The starting design is a 120-residue nanobody, modelled against the strands and a neighbouring helix of a DUF721 domain-containing protein from the Bacteroidota/Chlorobiota group. All structures and binding effects here are computed, not measured.

Target: MKHIDTKSRINKTLCLKEELESFMNYIGLDSKMQELKIIEIWNECVGDAISNYSTPVGIRKNKLIVKAENAAWRYELSLKKEEIINNLNKKLKNKIIREIIFV

Starting binder: QLQLVESGGGLVQAGGSMRLSCAASGTISRYEVGWHRQAPGKQRELVARIILDETKYDDSVKGRFTISRDNTKNTVYLQMNSLKVEDTAVYYCAADKITFYPDDEDPDYWGQGTQVTVSS

Predicted complex (target, then binder):
Amino acid sequence: MKHIDTKSRINKTLCLKEELESFMNYIGLDSKMQELKIIEIWNECVGDAISNYSTPVGIRKNKLIVKAENAAWRYELSLKKEEIINNLNKKLKNKIIREIIFV
Amino acid sequence: QLQLVESGGGLVQAGGSMRLSCAASGTISRYEVGWHRQAPGKQRELVARIILDETKYDDSVKGRFTISRDNTKNTVYLQMNSLKVEDTAVYYCAADKITFYPDDEDPDYWGQGTQVTVSS
């Protein structure tokens, strides 16, 4: 039995499975739990450094509303908007976020 | 279902001031609220909007108009100063609910509009 190879492959499979299960869980959650999940997905997409200075505060139709700490962060994040949208939609497994509004 | 009623419009001399009110039938703290206007022969355009505490204005009204919200009265205001003839339009209040699920089929809520006429 190739435990080392199986363990490495299981870890990758568990990471992908966790992302898929997280999305499926997300659509079935109540509003408060959906808030926590979208914050988690944001942190995963942008990393700890950016997430310390920005937080999702809601969704309006196809637009994610993100509170940024200050105007400098709003500007810097807006430059990466398209890249962040692509990553968010990949994790949501659907192209449902078309815009990010930084507030 | 949220209902919006605009008030405060009317006739005003150029250079004057006017405050519009948008009264909501329920809690608006979790809505993006915007003032739009439609001048004769033109398309409706966003003038100002407020999301939580963040405001944004069209360039044509910056420095002259101020949007504000009173959550205890479920009312959003548009203070319009230094009015110009070009500001003549029907002004509409619109609200979009802020949720935590992606849903592009939520309806916008609109008021019926209030006329603002700026005379020279």

Numbering runs sequentially along each chain, without an antibody scheme. The binder's CDR2 lies against target Ile65, Ile101 and Val103, while CDR3 runs beside target Ile59 and reaches the helix at Gln34. Binder Glu32 and Asp96 form salt bridges with target Arg60. Each mutant alters the parent sequence, meaning the best binder so far.

## Positions 54 and 102

Problem: Methionine goes in place of both Glu54, which touches target Val103, and Pro102, which touches target Ile59. How does this mutant compare with the parent sequence?

Solution: Roughly level in predicted binding, so neither substitution stays. Met54 still meets target Val103, and Met102 adds target Ile38, Leu92 and Ile96 without net benefit.

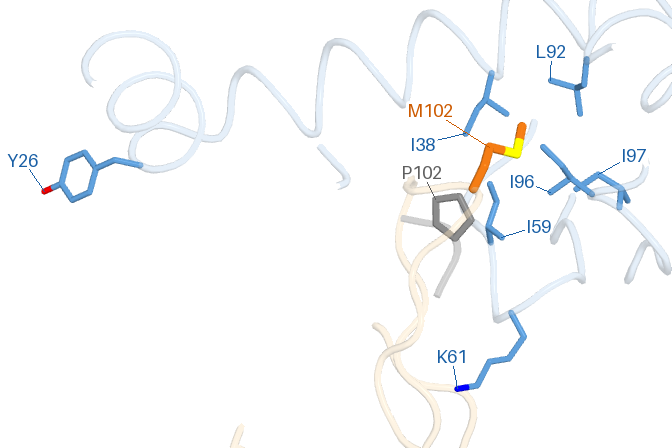
Methionine (orange) in place of Pro102 (gray), with target Ile38, Ile59 and Leu92 in blue. In every panel, a dashed line is a polar contact in that particular model; only those that persist from model to model count as bonds in the text.

## Positions 51 and 100

Problem: Ile51 contacts target Ile65, Ile101 and Val103; Phe100 contacts target Gln34, Glu35, Val57 and Gly58. Do threonine in place of Ile51 and leucine in place of Phe100 strengthen or weaken binding?

Solution: They are predicted to weaken it. No reliable pose emerges, though lost nonpolar surface at either position could be responsible.

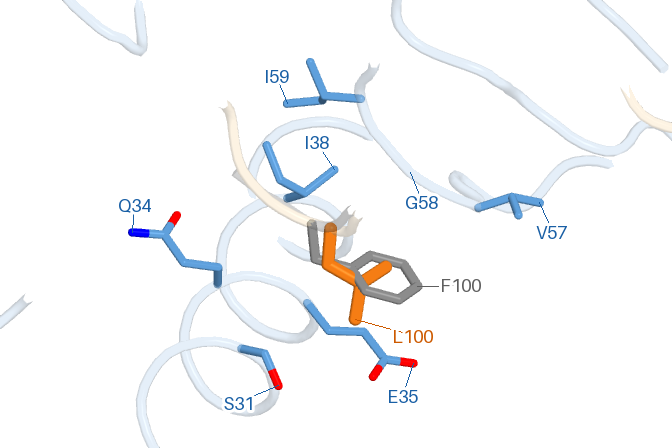
Leucine in place of Phe100, with target Gln34, Glu35 and Val57.

## Position 106

Problem: Asp106 has no lasting target contact. Should I prioritize glutamine in its place?

Solution: No particular reason; predicted binding is about the same. Gln106 also stays free of the target, probably explaining the indifference.

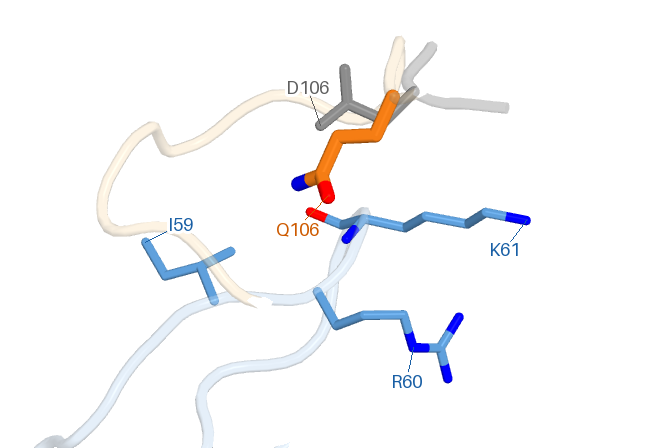
Glutamine in place of Asp106, with target Arg60 and Lys61.

## Position 102

Problem: Does phenylalanine in place of Pro102, which rests on target Ile59, leave binding unchanged?

Solution: No, predicted binding rises greatly, and this mutant becomes the parent sequence. Phe102 keeps target Ile59 and adds Ile38, Leu92, Ile96 and Ile97. Its broad, rigid ring probably fills this hydrophobic pocket better than small proline or flexible methionine.

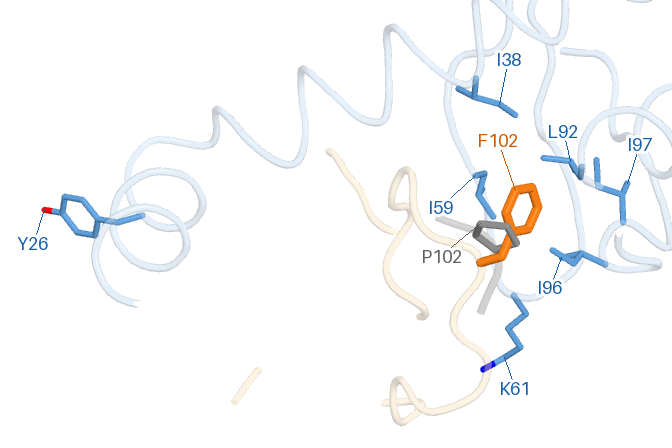
Phenylalanine in place of Pro102, with target Ile38, Ile59, Leu92 and Ile97.

## Positions 52 and 54

Problem: Leu52 touches target Val57, and Glu54 target Val103. How do phenylalanine in place of Leu52 and asparagine in place of Glu54 alter recognition?

Solution: Predicted recognition improves, and both join the parent sequence. Phe52 spans target Val57, Ile65 and Val103, while Asn54 meets target Ile101. Binder Tyr101 gains a hydrogen bond to the target's Ser31 backbone, and binder Asp108 loses its salt bridge with target Lys61. Fuller coverage of the nonpolar strands may help, but neither substitution is tested alone.

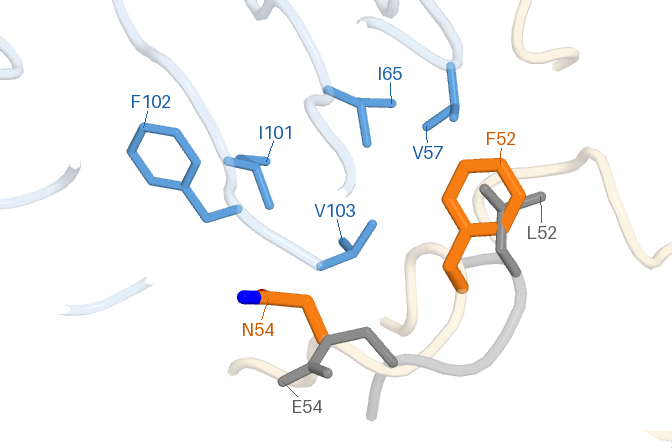
Phenylalanine in place of Leu52 and asparagine in place of Glu54, with target Val57, Ile65, Ile101 and Val103.

## Positions 32 and 100

Problem: Glu32 pairs with target Arg60, and Phe100 sits between the target's helix and strand. How does a mutant with asparagine in place of Glu32 and tyrosine in place of Phe100 stack up?

Solution: Far behind the parent sequence in predicted binding. Without a dependable pose, the lost charge and the added hydroxyl both remain suspects.

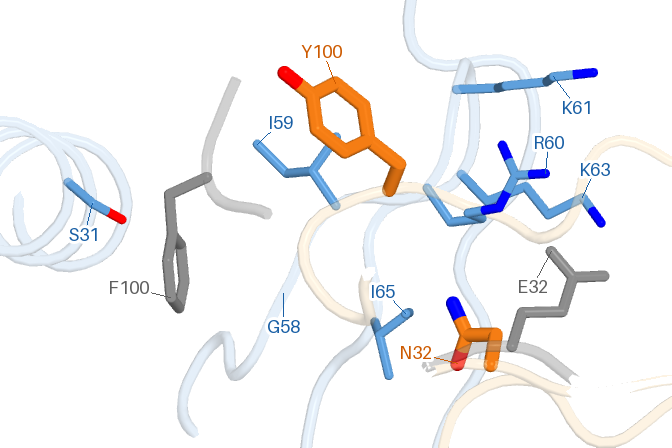
Asparagine in place of Glu32 and tyrosine in place of Phe100, overlaid on the earlier pose beside target Gly58 and Arg60.

## Position 101

Problem: Tyr101 touches target Asp30, Ser31 and Gln34, hydrogen bonding to the first two. Does proline in its place strengthen or weaken binding?

Solution: It is predicted to weaken it sharply. Pro101 touches target Gln34 and Ile38 but cannot supply those hydrogen bonds, a likely cost. Binder Glu32 also loses target Arg60.

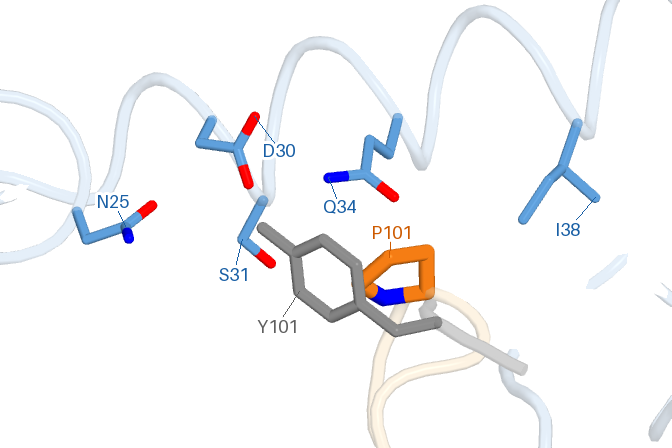
Proline in place of Tyr101, with target Asp30, Ser31 and Gln34.

## Positions 101 and 103

Problem: Should I prioritize proline in place of Tyr101, which holds the target helix, together with serine in place of Asp103, which has no stable contact?

Solution: No; expected binding falls steeply. The pose is uncertain, but proline alone does comparable harm, and serine evidently offers no rescue.

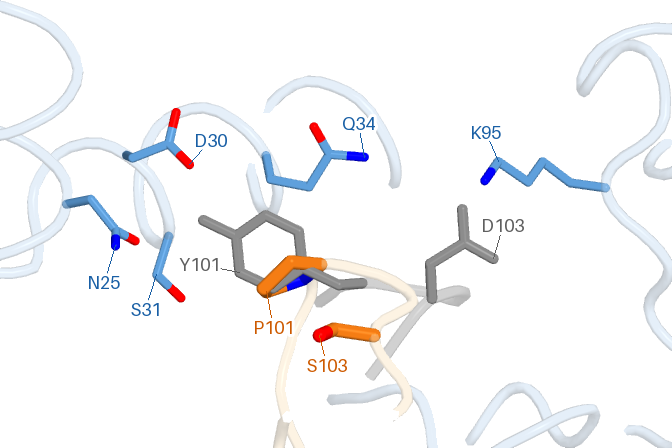
Proline in place of Tyr101 and serine in place of Asp103, overlaid on the earlier pose beside target Asp30 and Lys95.

## Position 107

Problem: Pro107 makes no consistent target contact. Does phenylalanine in its place leave binding unchanged?

Solution: Yes, roughly, in the prediction, so Pro107 stays. Phe107 only grazes target Arg60. New polar links from binder Thr99, Glu105 and Asp106 to target Ile59, Arg60 and Lys61 may offset the loss of Tyr101's hydrogen bonds.

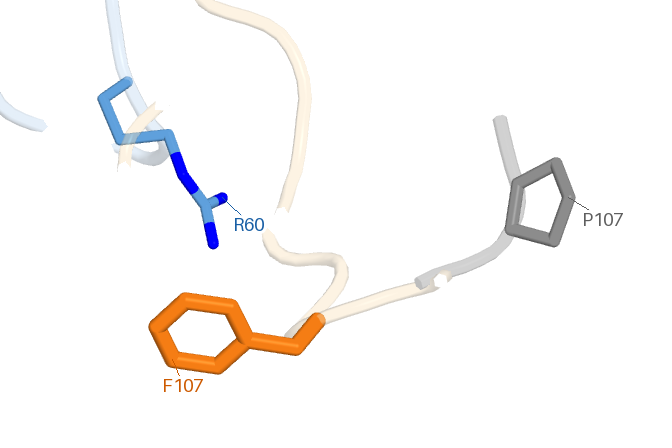
Phenylalanine in place of Pro107 near target Arg60, with the old binder overlaid on the new pose.

## Position 96

Problem: How does isoleucine in place of Asp96, a salt-bridge partner of target Arg60, alter recognition?

Solution: Modelled recognition is essentially unchanged, and Asp96 stays. The isoleucine lies against target Arg60 and Lys61. Binder Asp108 pairs with that lysine, and Phe100's backbone bonds to target Gln34, perhaps balancing the lost bridge and some lost CDR2 contacts.

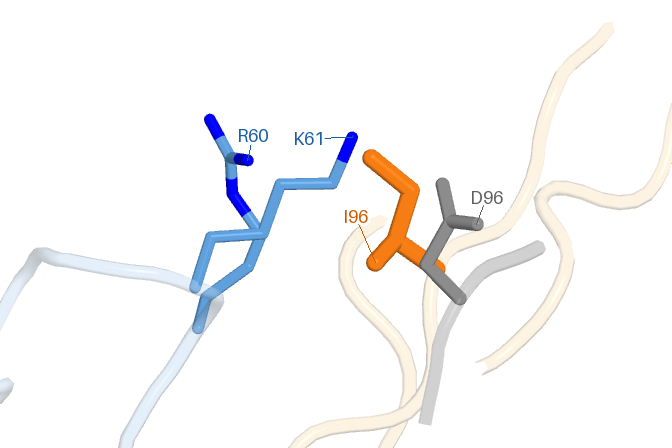
Isoleucine in place of Asp96, with target Arg60 and Lys61.

## Position 49

Problem: Arg49 sits near another positive charge, target Lys63. How does tyrosine in its place compare with the parent sequence?

Solution: Behind it in predicted binding. Tyr49 just brushes target Ile101, while binder Phe52, Asn54 and Tyr101 lose interactions. These losses may outweigh the relieved repulsion and new bonds from binder Thr99 and Asp108.

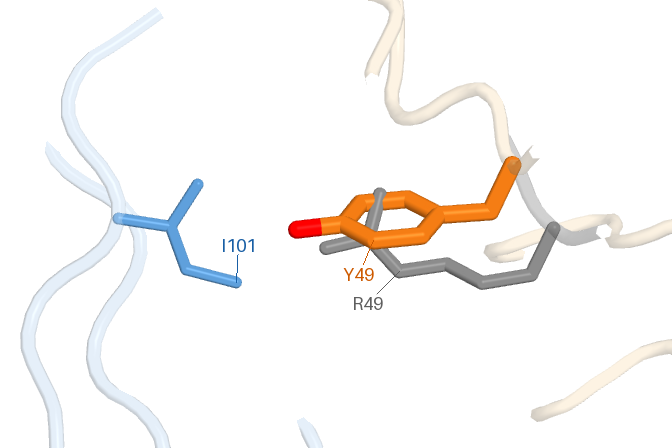
Tyrosine in place of Arg49, with target Ile101.

## Position 98

Problem: Ile98 nestles against target Gly58 and Ile65. Does leucine in its place strengthen or weaken binding?

Solution: It is predicted to weaken it. Leu98 contacts target Arg60 instead, suggesting that where the side chain branches matters to the fit.

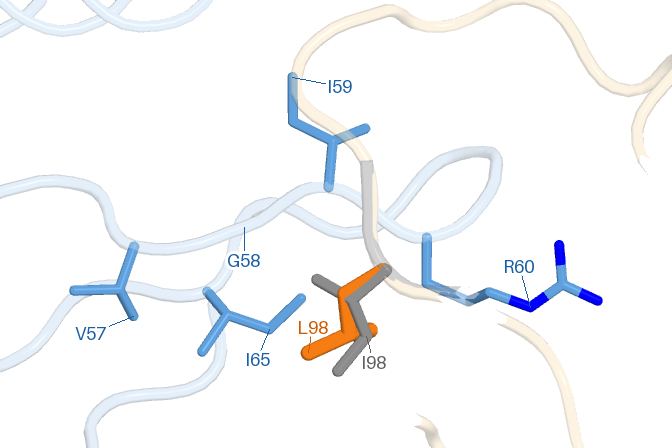
Leucine in place of Ile98, with target Gly58, Arg60 and Ile65.

## Positions 52 and 98

Problem: Phe52 and Ile98 both touch target Ile65 and its neighbours. Should I prioritize isoleucine in place of Phe52 with asparagine in place of Ile98?

Solution: No; computed binding drops heavily. There is no trustworthy pose, but both substitutions plausibly remove hydrophobic cover from the strands.

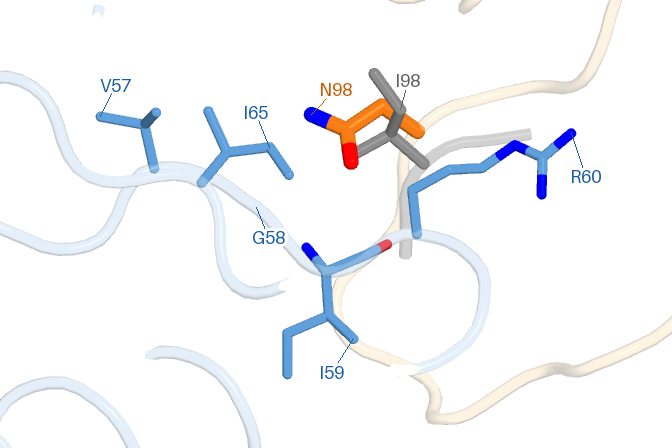
Asparagine in place of Ile98, with target Gly58 and Ile65.

## Positions 100 and 102

Problem: Phe100 bridges the target's helix and strand, and Phe102 fills its pocket. Do histidine in place of Phe100 and isoleucine in place of Phe102 leave binding unchanged?

Solution: No, predicted binding goes far down. His100 keeps only target Glu35, adding a backbone hydrogen bond, and Ile102 keeps target Ile38 and Ile59. Binder Thr99 gains a hydrogen bond while Tyr101 loses its own. Reduced packing probably contributes.

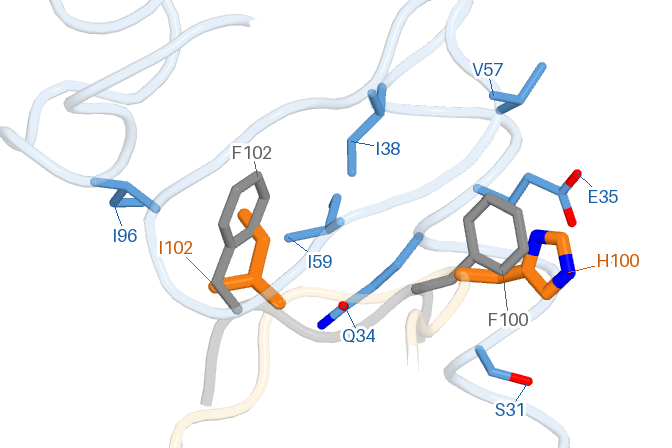
Histidine in place of Phe100 and isoleucine in place of Phe102 near target Glu35 and Ile38, with the old binder overlaid on the new pose.

## Position 99

Problem: Thr99 bonds backbone to backbone with target Ile59. How does isoleucine in its place alter recognition?

Solution: Predicted recognition worsens greatly. That bond survives, but binder Tyr101 loses its hydrogen bonds to target Asp30 and Ser31. The local contacts do not explain so large a drop.

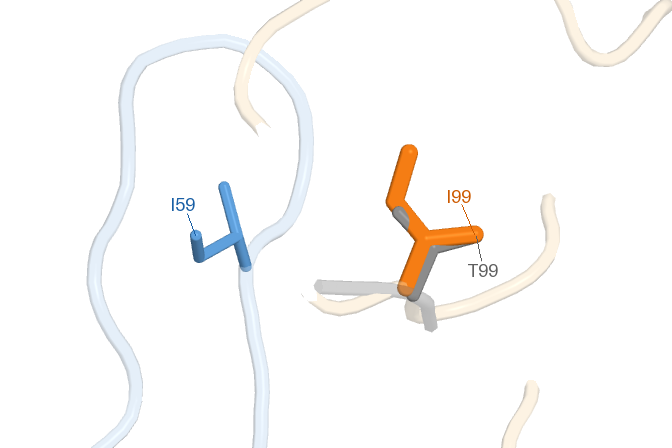
Isoleucine in place of Thr99, with target Ile59.

## Position 102 again

Problem: Phe102 contacts target Ile38, Ile59, Leu92 and Ile97. How does isoleucine in its place stack up against the parent sequence?

Solution: Behind it in predicted binding. Ile102 meets target Ile38, Leu92 and Ile96, probably filling the pocket less fully. The loss is milder than when histidine accompanies it, suggesting that His100 carries its own cost.

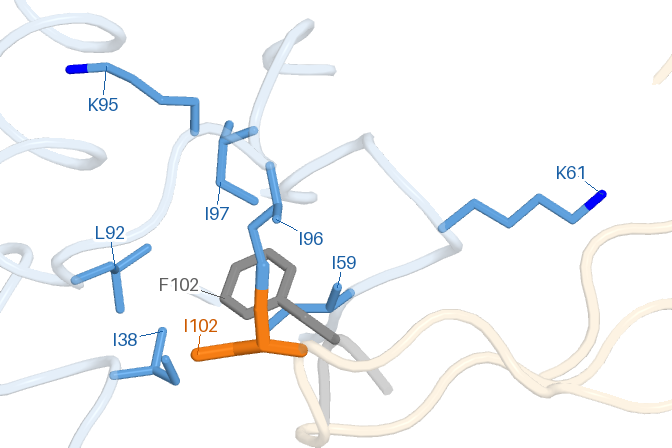
Isoleucine in place of Phe102, with target Ile38, Ile59 and Leu92.

## What the target wants

The best design carries phenylalanine in place of both Leu52 and Pro102, and asparagine in place of Glu54. Its predicted binding is far better than the start's, with moderate confidence in the interface.

Final binder: QLQLVESGGGLVQAGGSMRLSCAASGTISRYEVGWHRQAPGKQRELVARIIFDNTKYDDSVKGRFTISRDNTKNTVYLQMNSLKVEDTAVYYCAADKITFYFDDEDPDYWGQGTQVTVSS

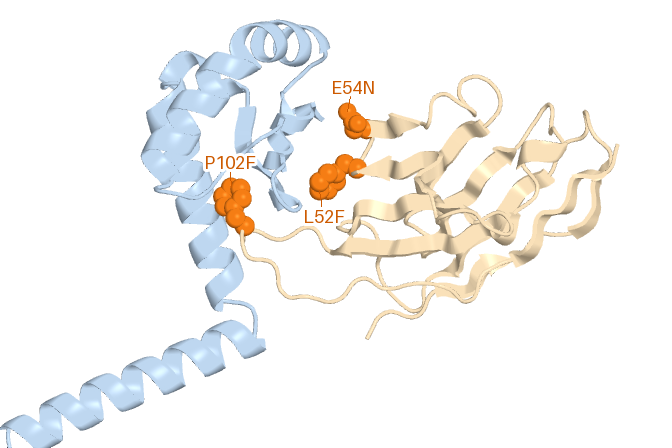
The final complex, with the target pale blue, the binder pale orange and the substituted side chains as orange spheres.

The predictions favor an aromatic run in the binder's CDR3: Phe100 between helix and strand, Tyr101 hydrogen bonding to target Asp30 and Ser31, and Phe102 in the pocket of target Ile38, Ile59, Leu92 and Ile97. Along the strands, they favor the binder's β-branched Ile98, small polar Thr99, and aromatic Phe52 together with Asn54. Binder Glu32 complements target Arg60, though its contribution is never isolated.

Binder positions 96, 106 and 107 tolerate the substitutions tried. The predictions argue against proline at 101, isoleucine at 99 or 102, tyrosine at 49, and even the seemingly conservative leucine at 98.